The starting design was a nanobody (VHH) directed at a bacterial PKHD-type hydroxylase. All structures and binding effects described here came from computation, not from experiment.

Target sequence: MQLGNQILRTLSQTPLFISAALPRTIYPPKFNRYADGGTYGAHIDSALMFPPGSSQQMRTDLSATLFLAEPDEYDGGELEVEGPFGVQCVKLEAGDMVLYPSSSLHRVTPVTRGARVASFFWIESLVADEAERTLLFDLDQSVQHIAPSFAPDDQRLVQLTGVYHNLLRRWAKT

Starting nanobody: QVQLVETGGGLVQPGGSLRLSCTASGFDYDPPSMTWYRQAPGKQRELVAVIMPSLGFTNYTDSVRGRFTISRDNTKNMVYLQMNSLKPEDTAVYYCNVGVPDSWGQGTQVTVSS

Predicted complex (target, then binder):
Amino acid sequence: MQLGNQILRTLSQTPLFISAALPRTIYPPKFNRYADGGTYGAHIDSALMFPPGSSQQMRTDLSATLFLAEPDEYDGGELEVEGPFGVQCVKLEAGDMVLYPSSSLHRVTPVTRGARVASFFWIESLVADEAERTLLFDLDQSVQHIAPSFAPDDQRLVQLTGVYHNLLRRWAKT
Amino acid sequence: QVQLVETGGGLVQPGGSLRLSCTASGFDYDPPSMTWYRQAPGKQRELVAVIMPSLGFTNYTDSVRGRFTISRDNTKNMVYLQMNSLKPEDTAVYYCNVGVPDSWGQGTQVTVSS
């Protein structure tokens, strides 16, 4: 799919996505359209999948939804994701994407007007554990935020970068 | 079309060295990760080394750590695996992989025997 390849190209050039997902394998993007009461009931995604044409299974550590219709073009169609502190409802602008744990209970609410068009796919991360992945992301983002205020060879910055890489080495073994 | 081609395999004595190369074509971007895998006869394919260029990160399976080095050239179309202090246990077909999109080479045979 040509649009699927454009999505993969964009993700590969998006540092925030790379830092957040630490992607080893991405399932080729799929597409769906909901209209006329279309919905998807509450579920948890399959833990393992075979990408098309691959002899290797991949874990599904993260699920992604890339919104392709503007939110005012349809009614309903919210992605509801259950977390430890309640349900989050997600309905983003066209071109925006949400990442959420594939282990989460989620659904798409009925589309009662217009059409919801989205791309969706799964990511096997180098770091399977969500808590460890979140710690690495927060550390990486913090180091990048402070780095411009220091000389590149500042020993504190070097040490923090080293901690990031050593944690990543410890946790990336799956 | 993304294509990956491995070269540099061969027959080598224990303690020897080989350098594997992976030529990637059909990419107009930097893949987020590039990985060397290997598959010995009768075994499942296993990860050997991974590089994530934008993070400056490399990692290795324990059995090759300190002996193998994954690297990438400045033009970003070649990935290498420098294999030193080779052991008979390293005998396998070695594959280059990119997971975005999931793409595999045909493999190159490495045989380590006395």

Residues are numbered sequentially along each chain, not by an antibody scheme. The binder's CDR3 lay along a short target strand, where Gly99 made a backbone hydrogen bond with target Ile26 and Val100 rested on target Leu8 and Ile26. CDR1 stretched from the target helix bearing Arg9 and Ser12 to target Pro23. CDR2 covered target Ile18, Leu22, Leu126, Leu168 and Arg169, while framework residues Arg45 and Trp104 met target Gln56.

## Trial 1: Gly56Leu

Gly56Leu, in CDR2, made predicted binding much weaker. The glycine had only grazed target His165, and the leucine variant could not be placed reliably on the target. Glycine allows backbone shapes that other residues disfavor, so the loop may have needed that freedom.

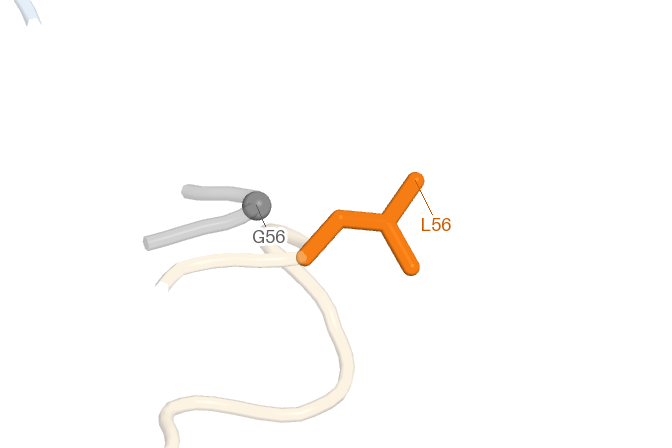
Gly56Leu overlaid on the earlier pose, with the old residue in gray and the new in orange; target residues, blue in other close-ups, are too distant to be drawn. Here and below, any dashes link polar atoms that lie close in one sampled model; the discussion ignores those that don't recur across predictions.

## Trial 2: Pro32Phe

The predicted effect of Pro32Phe, in CDR1, was negative. The proline had rested against target Ile18 and Pro23, and no dependable binding mode emerged with phenylalanine. Although those neighbors are nonpolar, the aromatic ring may have been too bulky, or the loop may have relied on proline's rigidity.

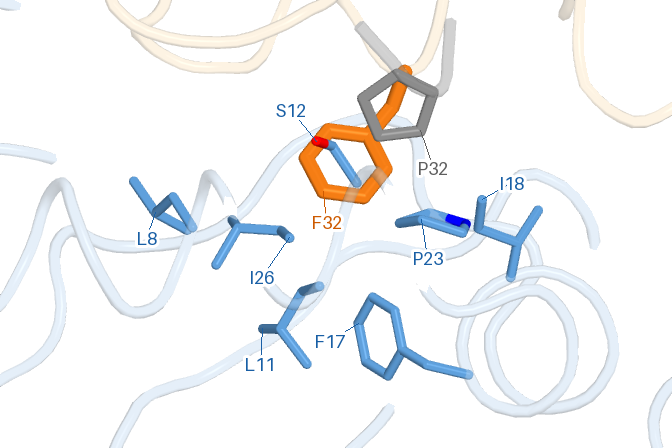
Pro32Phe with nearby target residues, including Ser12, Ile18, Pro23 and Ile26.

## Trial 3: Asp102Val

With Asp102Val, in CDR3, predicted affinity decreased sharply. The aspartate had lain against target Thr25 and hydrogen-bonded to target Ser54. Valine's side chain cannot form that bond and perhaps offered too little packing in return, though the variant's placement was too uncertain to tell.

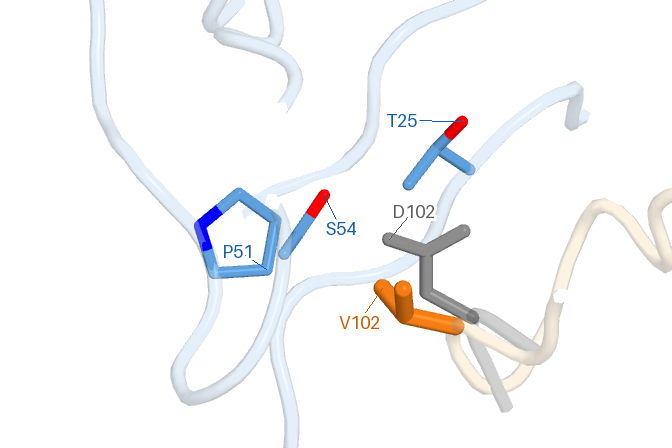
Asp102Val overlaid on the earlier pose, beside target Thr25, Pro51 and Ser54.

## Trial 4: Gly99Pro

Gly99Pro was expected to hurt binding badly. This CDR3 glycine had paired backbone to backbone with target Ile26, and the variant had no convincing fit. Proline lacks an amide hydrogen and restricts the main chain, either of which could have spoiled pairing with a strand.

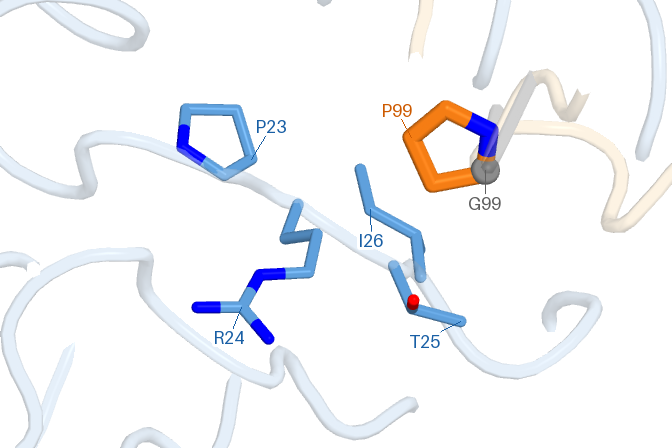
Gly99Pro overlaid on the earlier pose, alongside target Pro23, Arg24, Thr25 and Ile26.

## Trial 5: Leu55Ile

Leu55Ile, in CDR2, made predicted binding stronger, and the variant replaced the starting design as the baseline. Leucine had touched target Ile18, whereas isoleucine made a backbone hydrogen bond to target His165. Binder Phe57 also gained contact with target Leu126. The two side chains are the same size, but isoleucine branches closer to the backbone, which may have settled the loop against the helix carrying His165.

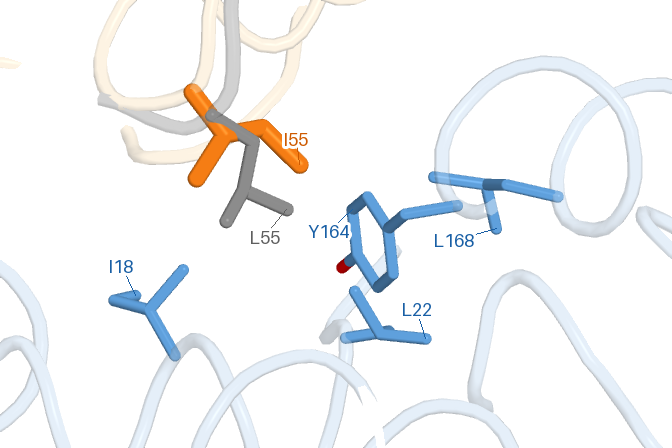
Leu55Ile among target Ile18, Leu22, Tyr164 and Leu168.

## Trial 6: Asp28Ser

Asp28Ser, in CDR1, had a strongly negative predicted effect. The aspartate had formed a salt bridge with target Arg9, and with serine the complex could not be modelled with confidence. Losing the charge opposite the arginine was a plausible cause.

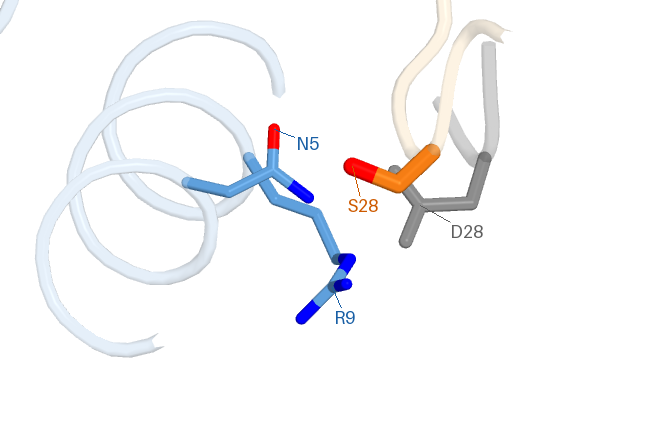
Asp28Ser overlaid on the earlier pose, near target Asn5 and Arg9.

## Trial 7: Asp28Thr

Predicted binding was far weaker with Asp28Thr as well. Threonine also gave up the salt bridge to target Arg9 and left the binder's position uncertain. Together, the two edits suggested that a neutral hydroxyl could not stand in for the carboxylate in this baseline.

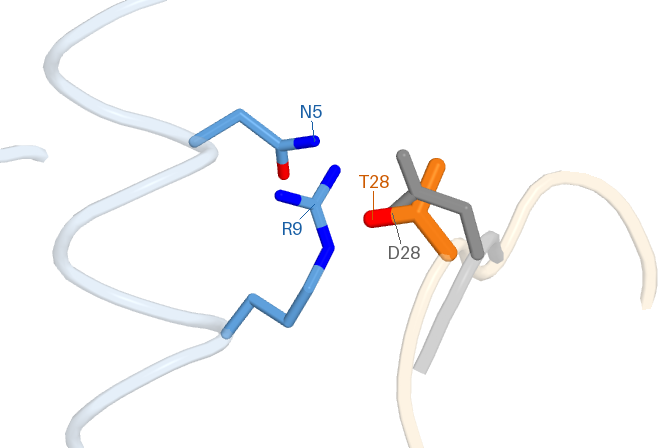
Asp28Thr overlaid on the earlier pose, with target Asn5 and Arg9.

## Trial 8: Thr35Ile

Thr35Ile, at the end of CDR1, greatly decreased predicted affinity. Both side chains only brushed target Arg24. Elsewhere, binder Ser33 lost a hydrogen bond that it had made to the Arg24 backbone in the baseline, and binder Asp102 lost a contact with target Pro51. The larger, nonpolar residue may have shifted the neighboring loops, since its own contact did not explain the result.

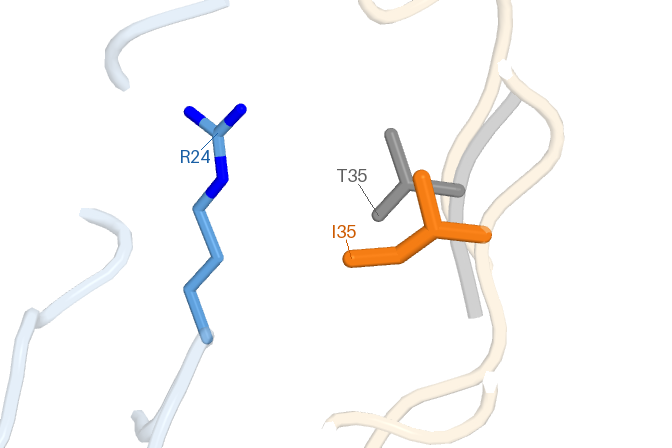
Thr35Ile next to target Arg24.

## Trial 9: Gly99Ser

Gly99Ser left predicted binding much weaker. Serine, unlike proline, keeps the amide hydrogen and could in principle have paired with target Ile26, yet no reliable complex was found. The two replacements suggested that this position had little room for a side chain, or needed a backbone shape suited to glycine.

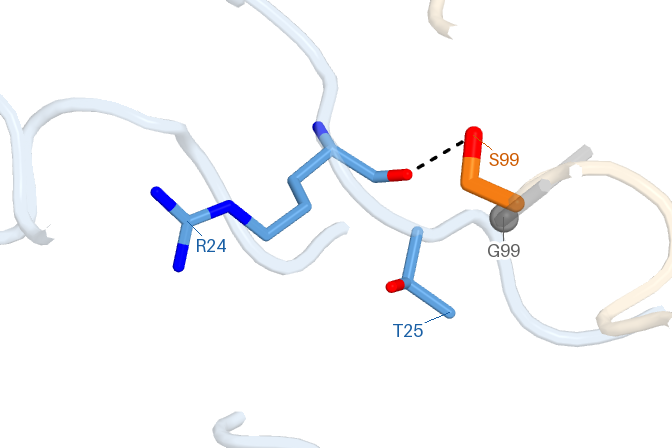
Gly99Ser beside target Arg24 and Thr25.

## Trial 10: Phe57Tyr

The CDR2 edit Phe57Tyr was expected to hurt considerably. Either ring lay against target Leu126, Leu168 and Arg169. Binder Met52 gained contact with target Pro23, while binder Ser33 lost its hydrogen bonds to the backbone of target Pro23 and Arg24. The added hydroxyl may have been costly to bury near the leucines, or may have nudged the binder, but the contacts did not settle the cause.

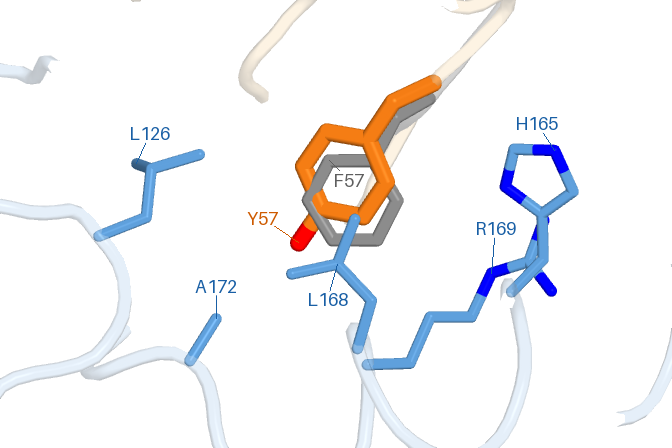
Phe57Tyr with target Leu126, His165, Leu168, Arg169 and Ala172.

## Trial 11: Thr58Ser

Thr58Ser left predicted affinity essentially unchanged and was not carried forward. Both residues sat at the fringe of the interface, scarcely reaching target Arg169, so the methyl group of this CDR2 threonine appeared to matter little.

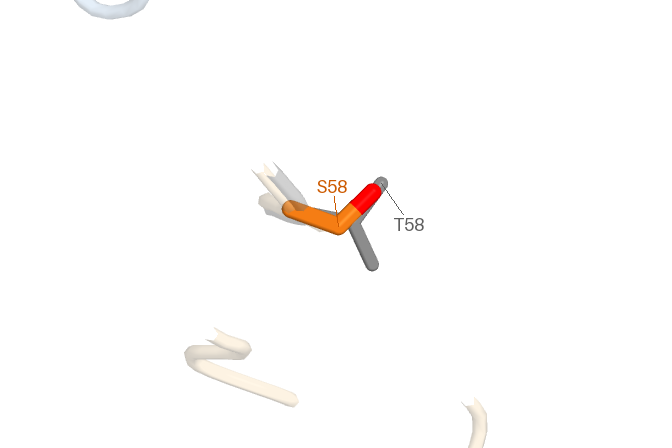
Thr58Ser, with no target residue near enough to be drawn.

## Trial 12: Ser33Val

Predicted affinity increased with Ser33Val, and this CDR1 edit joined Leu55Ile in the baseline. Serine had hydrogen-bonded to the backbone of target Pro23 and Arg24, whereas valine packed against Arg24. Target Pro23 lost its contact with binder Pro32 and gained one with binder Met52.

Arginine has a hydrocarbon stem that can support a small nonpolar group, and interface hydrogen bonds often yield little because they replace bonds to water. That may be why the exchange paid off. It also suggested that losing the Ser33 bonds was not the whole explanation for Thr35Ile or Phe57Tyr.

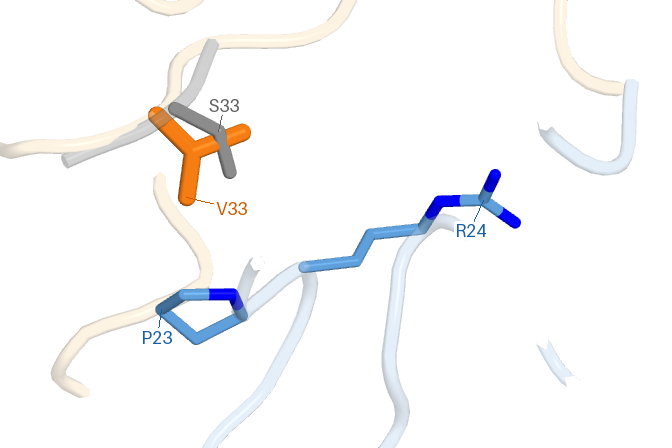
Ser33Val beside target Pro23 and Arg24.

## Trial 13: Asp102Ile

Asp102Ile had a positive predicted effect and was added to the baseline. Isoleucine gave up the hydrogen bond to target Ser54 but lay against both Thr25 in the target strand and Pro51 in a target loop. Binder Pro101 lost contact with target Leu8. Isoleucine is one carbon longer than the valine tried earlier, and that reach may have supplied enough packing to repay the lost bond. Valine was tested on a different baseline, however, so the comparison was imperfect.

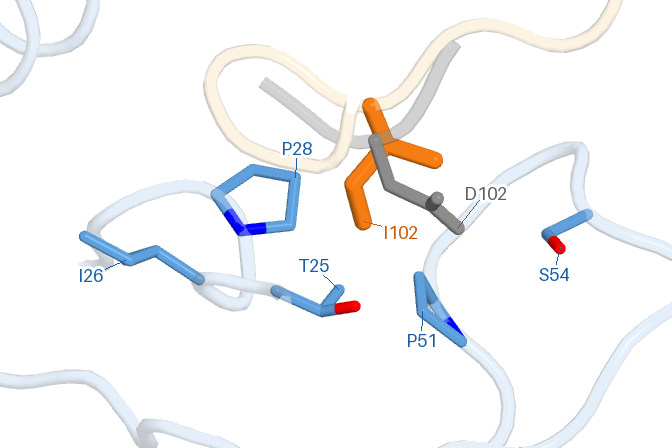
Asp102Ile with target Thr25, Ile26, Pro28, Pro51 and Ser54.

## Trial 14: Ile102Thr

Ile102Thr made predicted binding far weaker. Threonine still touched target Pro51 but no longer Thr25, and the return of binder Pro101 to target Leu8 did not compensate. Threonine is close to valine in shape, so the result supported the idea that a short branched residue could not span this site.

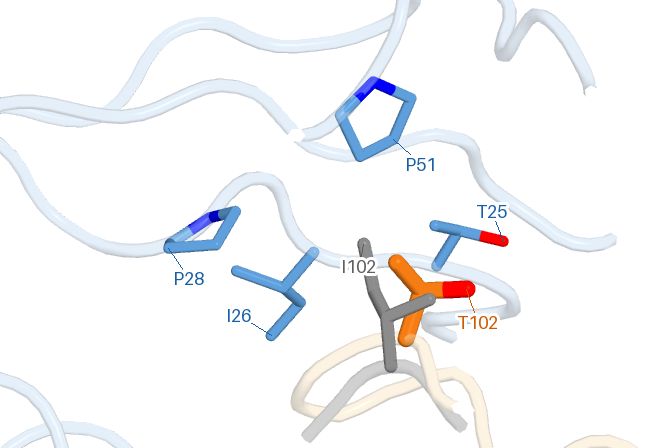
Ile102Thr with target Thr25, Ile26, Pro28 and Pro51.

## Trial 15: Met52Phe

Met52Phe, in CDR2, brought a large decrease in predicted affinity. Phenylalanine kept methionine's contacts with target Leu22, Pro23 and Leu126 and added Ile18, while binder Phe57 reached target Ala172. However, binder Tyr29 came away from target Leu8, and binder Asn59 stopped packing against target Arg169. A rigid ring in place of a flexible chain may have gained local contact at the expense of the wider fit.

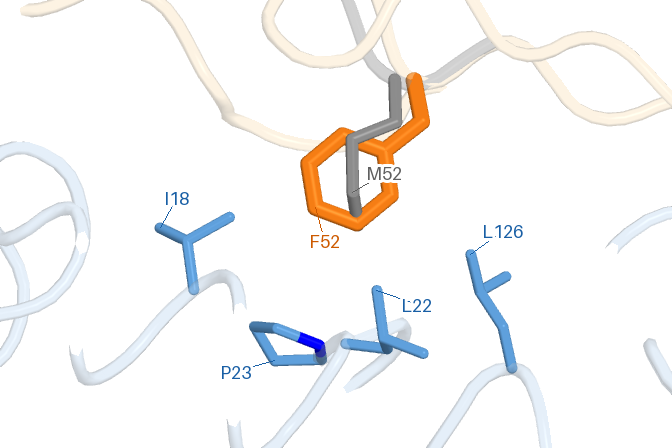
Met52Phe among target Ile18, Leu22, Pro23 and Leu126.

## Trial 16: Pro32Met

The predicted effect of Pro32Met was strongly negative. In this baseline the proline rested on target Ser12, and the methionine variant had no well-defined placement. A flexible chain had now fared poorly here, as an aromatic ring had, which pointed to a need for proline's compactness or its hold on the loop.

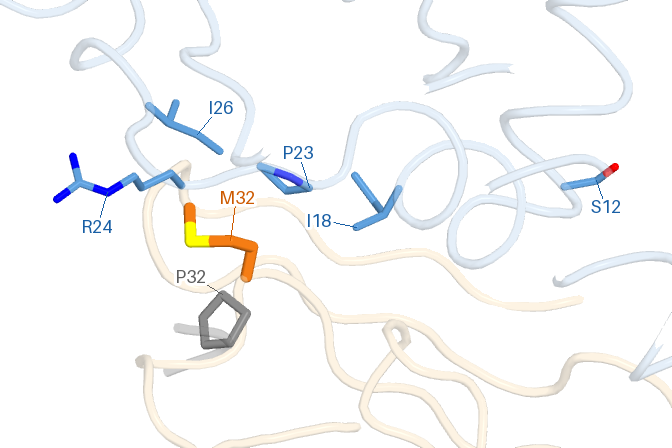
Pro32Met with target Ser12, Ile18, Pro23, Arg24 and Ile26.

## Trial 17: Tyr29Phe

Tyr29Phe, in CDR1, was expected to hurt binding severely. Tyrosine had lain along target Leu8, Arg9 and Ser12, and without its hydroxyl no trustworthy complex emerged. No hydrogen bond had been seen for that group, so the contacts did not explain the loss.

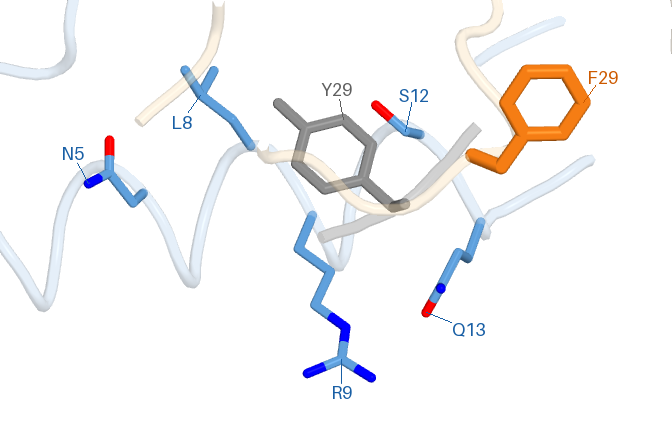
Tyr29Phe overlaid on the earlier pose, near target Asn5, Leu8, Arg9, Ser12 and Gln13.

## The final design

The best design carried Ser33Val/Leu55Ile/Asp102Ile. Its predicted binding was much stronger than that of the starting design, and its interface was modelled with confidence.

Final nanobody: QVQLVETGGGLVQPGGSLRLSCTASGFDYDPPVMTWYRQAPGKQRELVAVIMPSIGFTNYTDSVRGRFTISRDNTKNMVYLQMNSLKPEDTAVYYCNVGVPISWGQGTQVTVSS

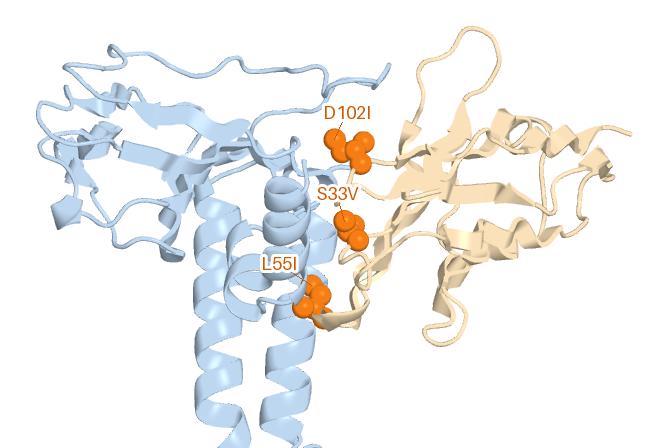
The whole final complex, with the target in pale blue, the binder in pale orange and the side chains of Ser33Val/Leu55Ile/Asp102Ile as orange spheres.

## What this target wants from a binder

The predictions favored backbone pairing with the target strand, flanked by closely fitted nonpolar side chains. Binder Gly99 supplied the pairing with target Ile26, valine at binder position 33 lay on target Arg24, and isoleucine at 102 spanned target Thr25 and Pro51. In CDR2, they favored flexible Met52 and nonpolar Phe57 over the leucine-rich patch around target Leu126, with Ile55 bonded through the backbone to target His165. In CDR1, they favored Tyr29 with its hydroxyl and a compact Pro32. Binder Asp28 was preferred over neutral replacements, although its salt bridge was absent from the final interface.

The predictions argued against replacing binder Gly56 or Gly99, adding bulk at positions 32, 35 or 52, adding a hydroxyl at 57, or using a short branched residue at 102. Greater hydrophobicity alone was not enough: it was expected to help only where the side chain's length and shape suited the site.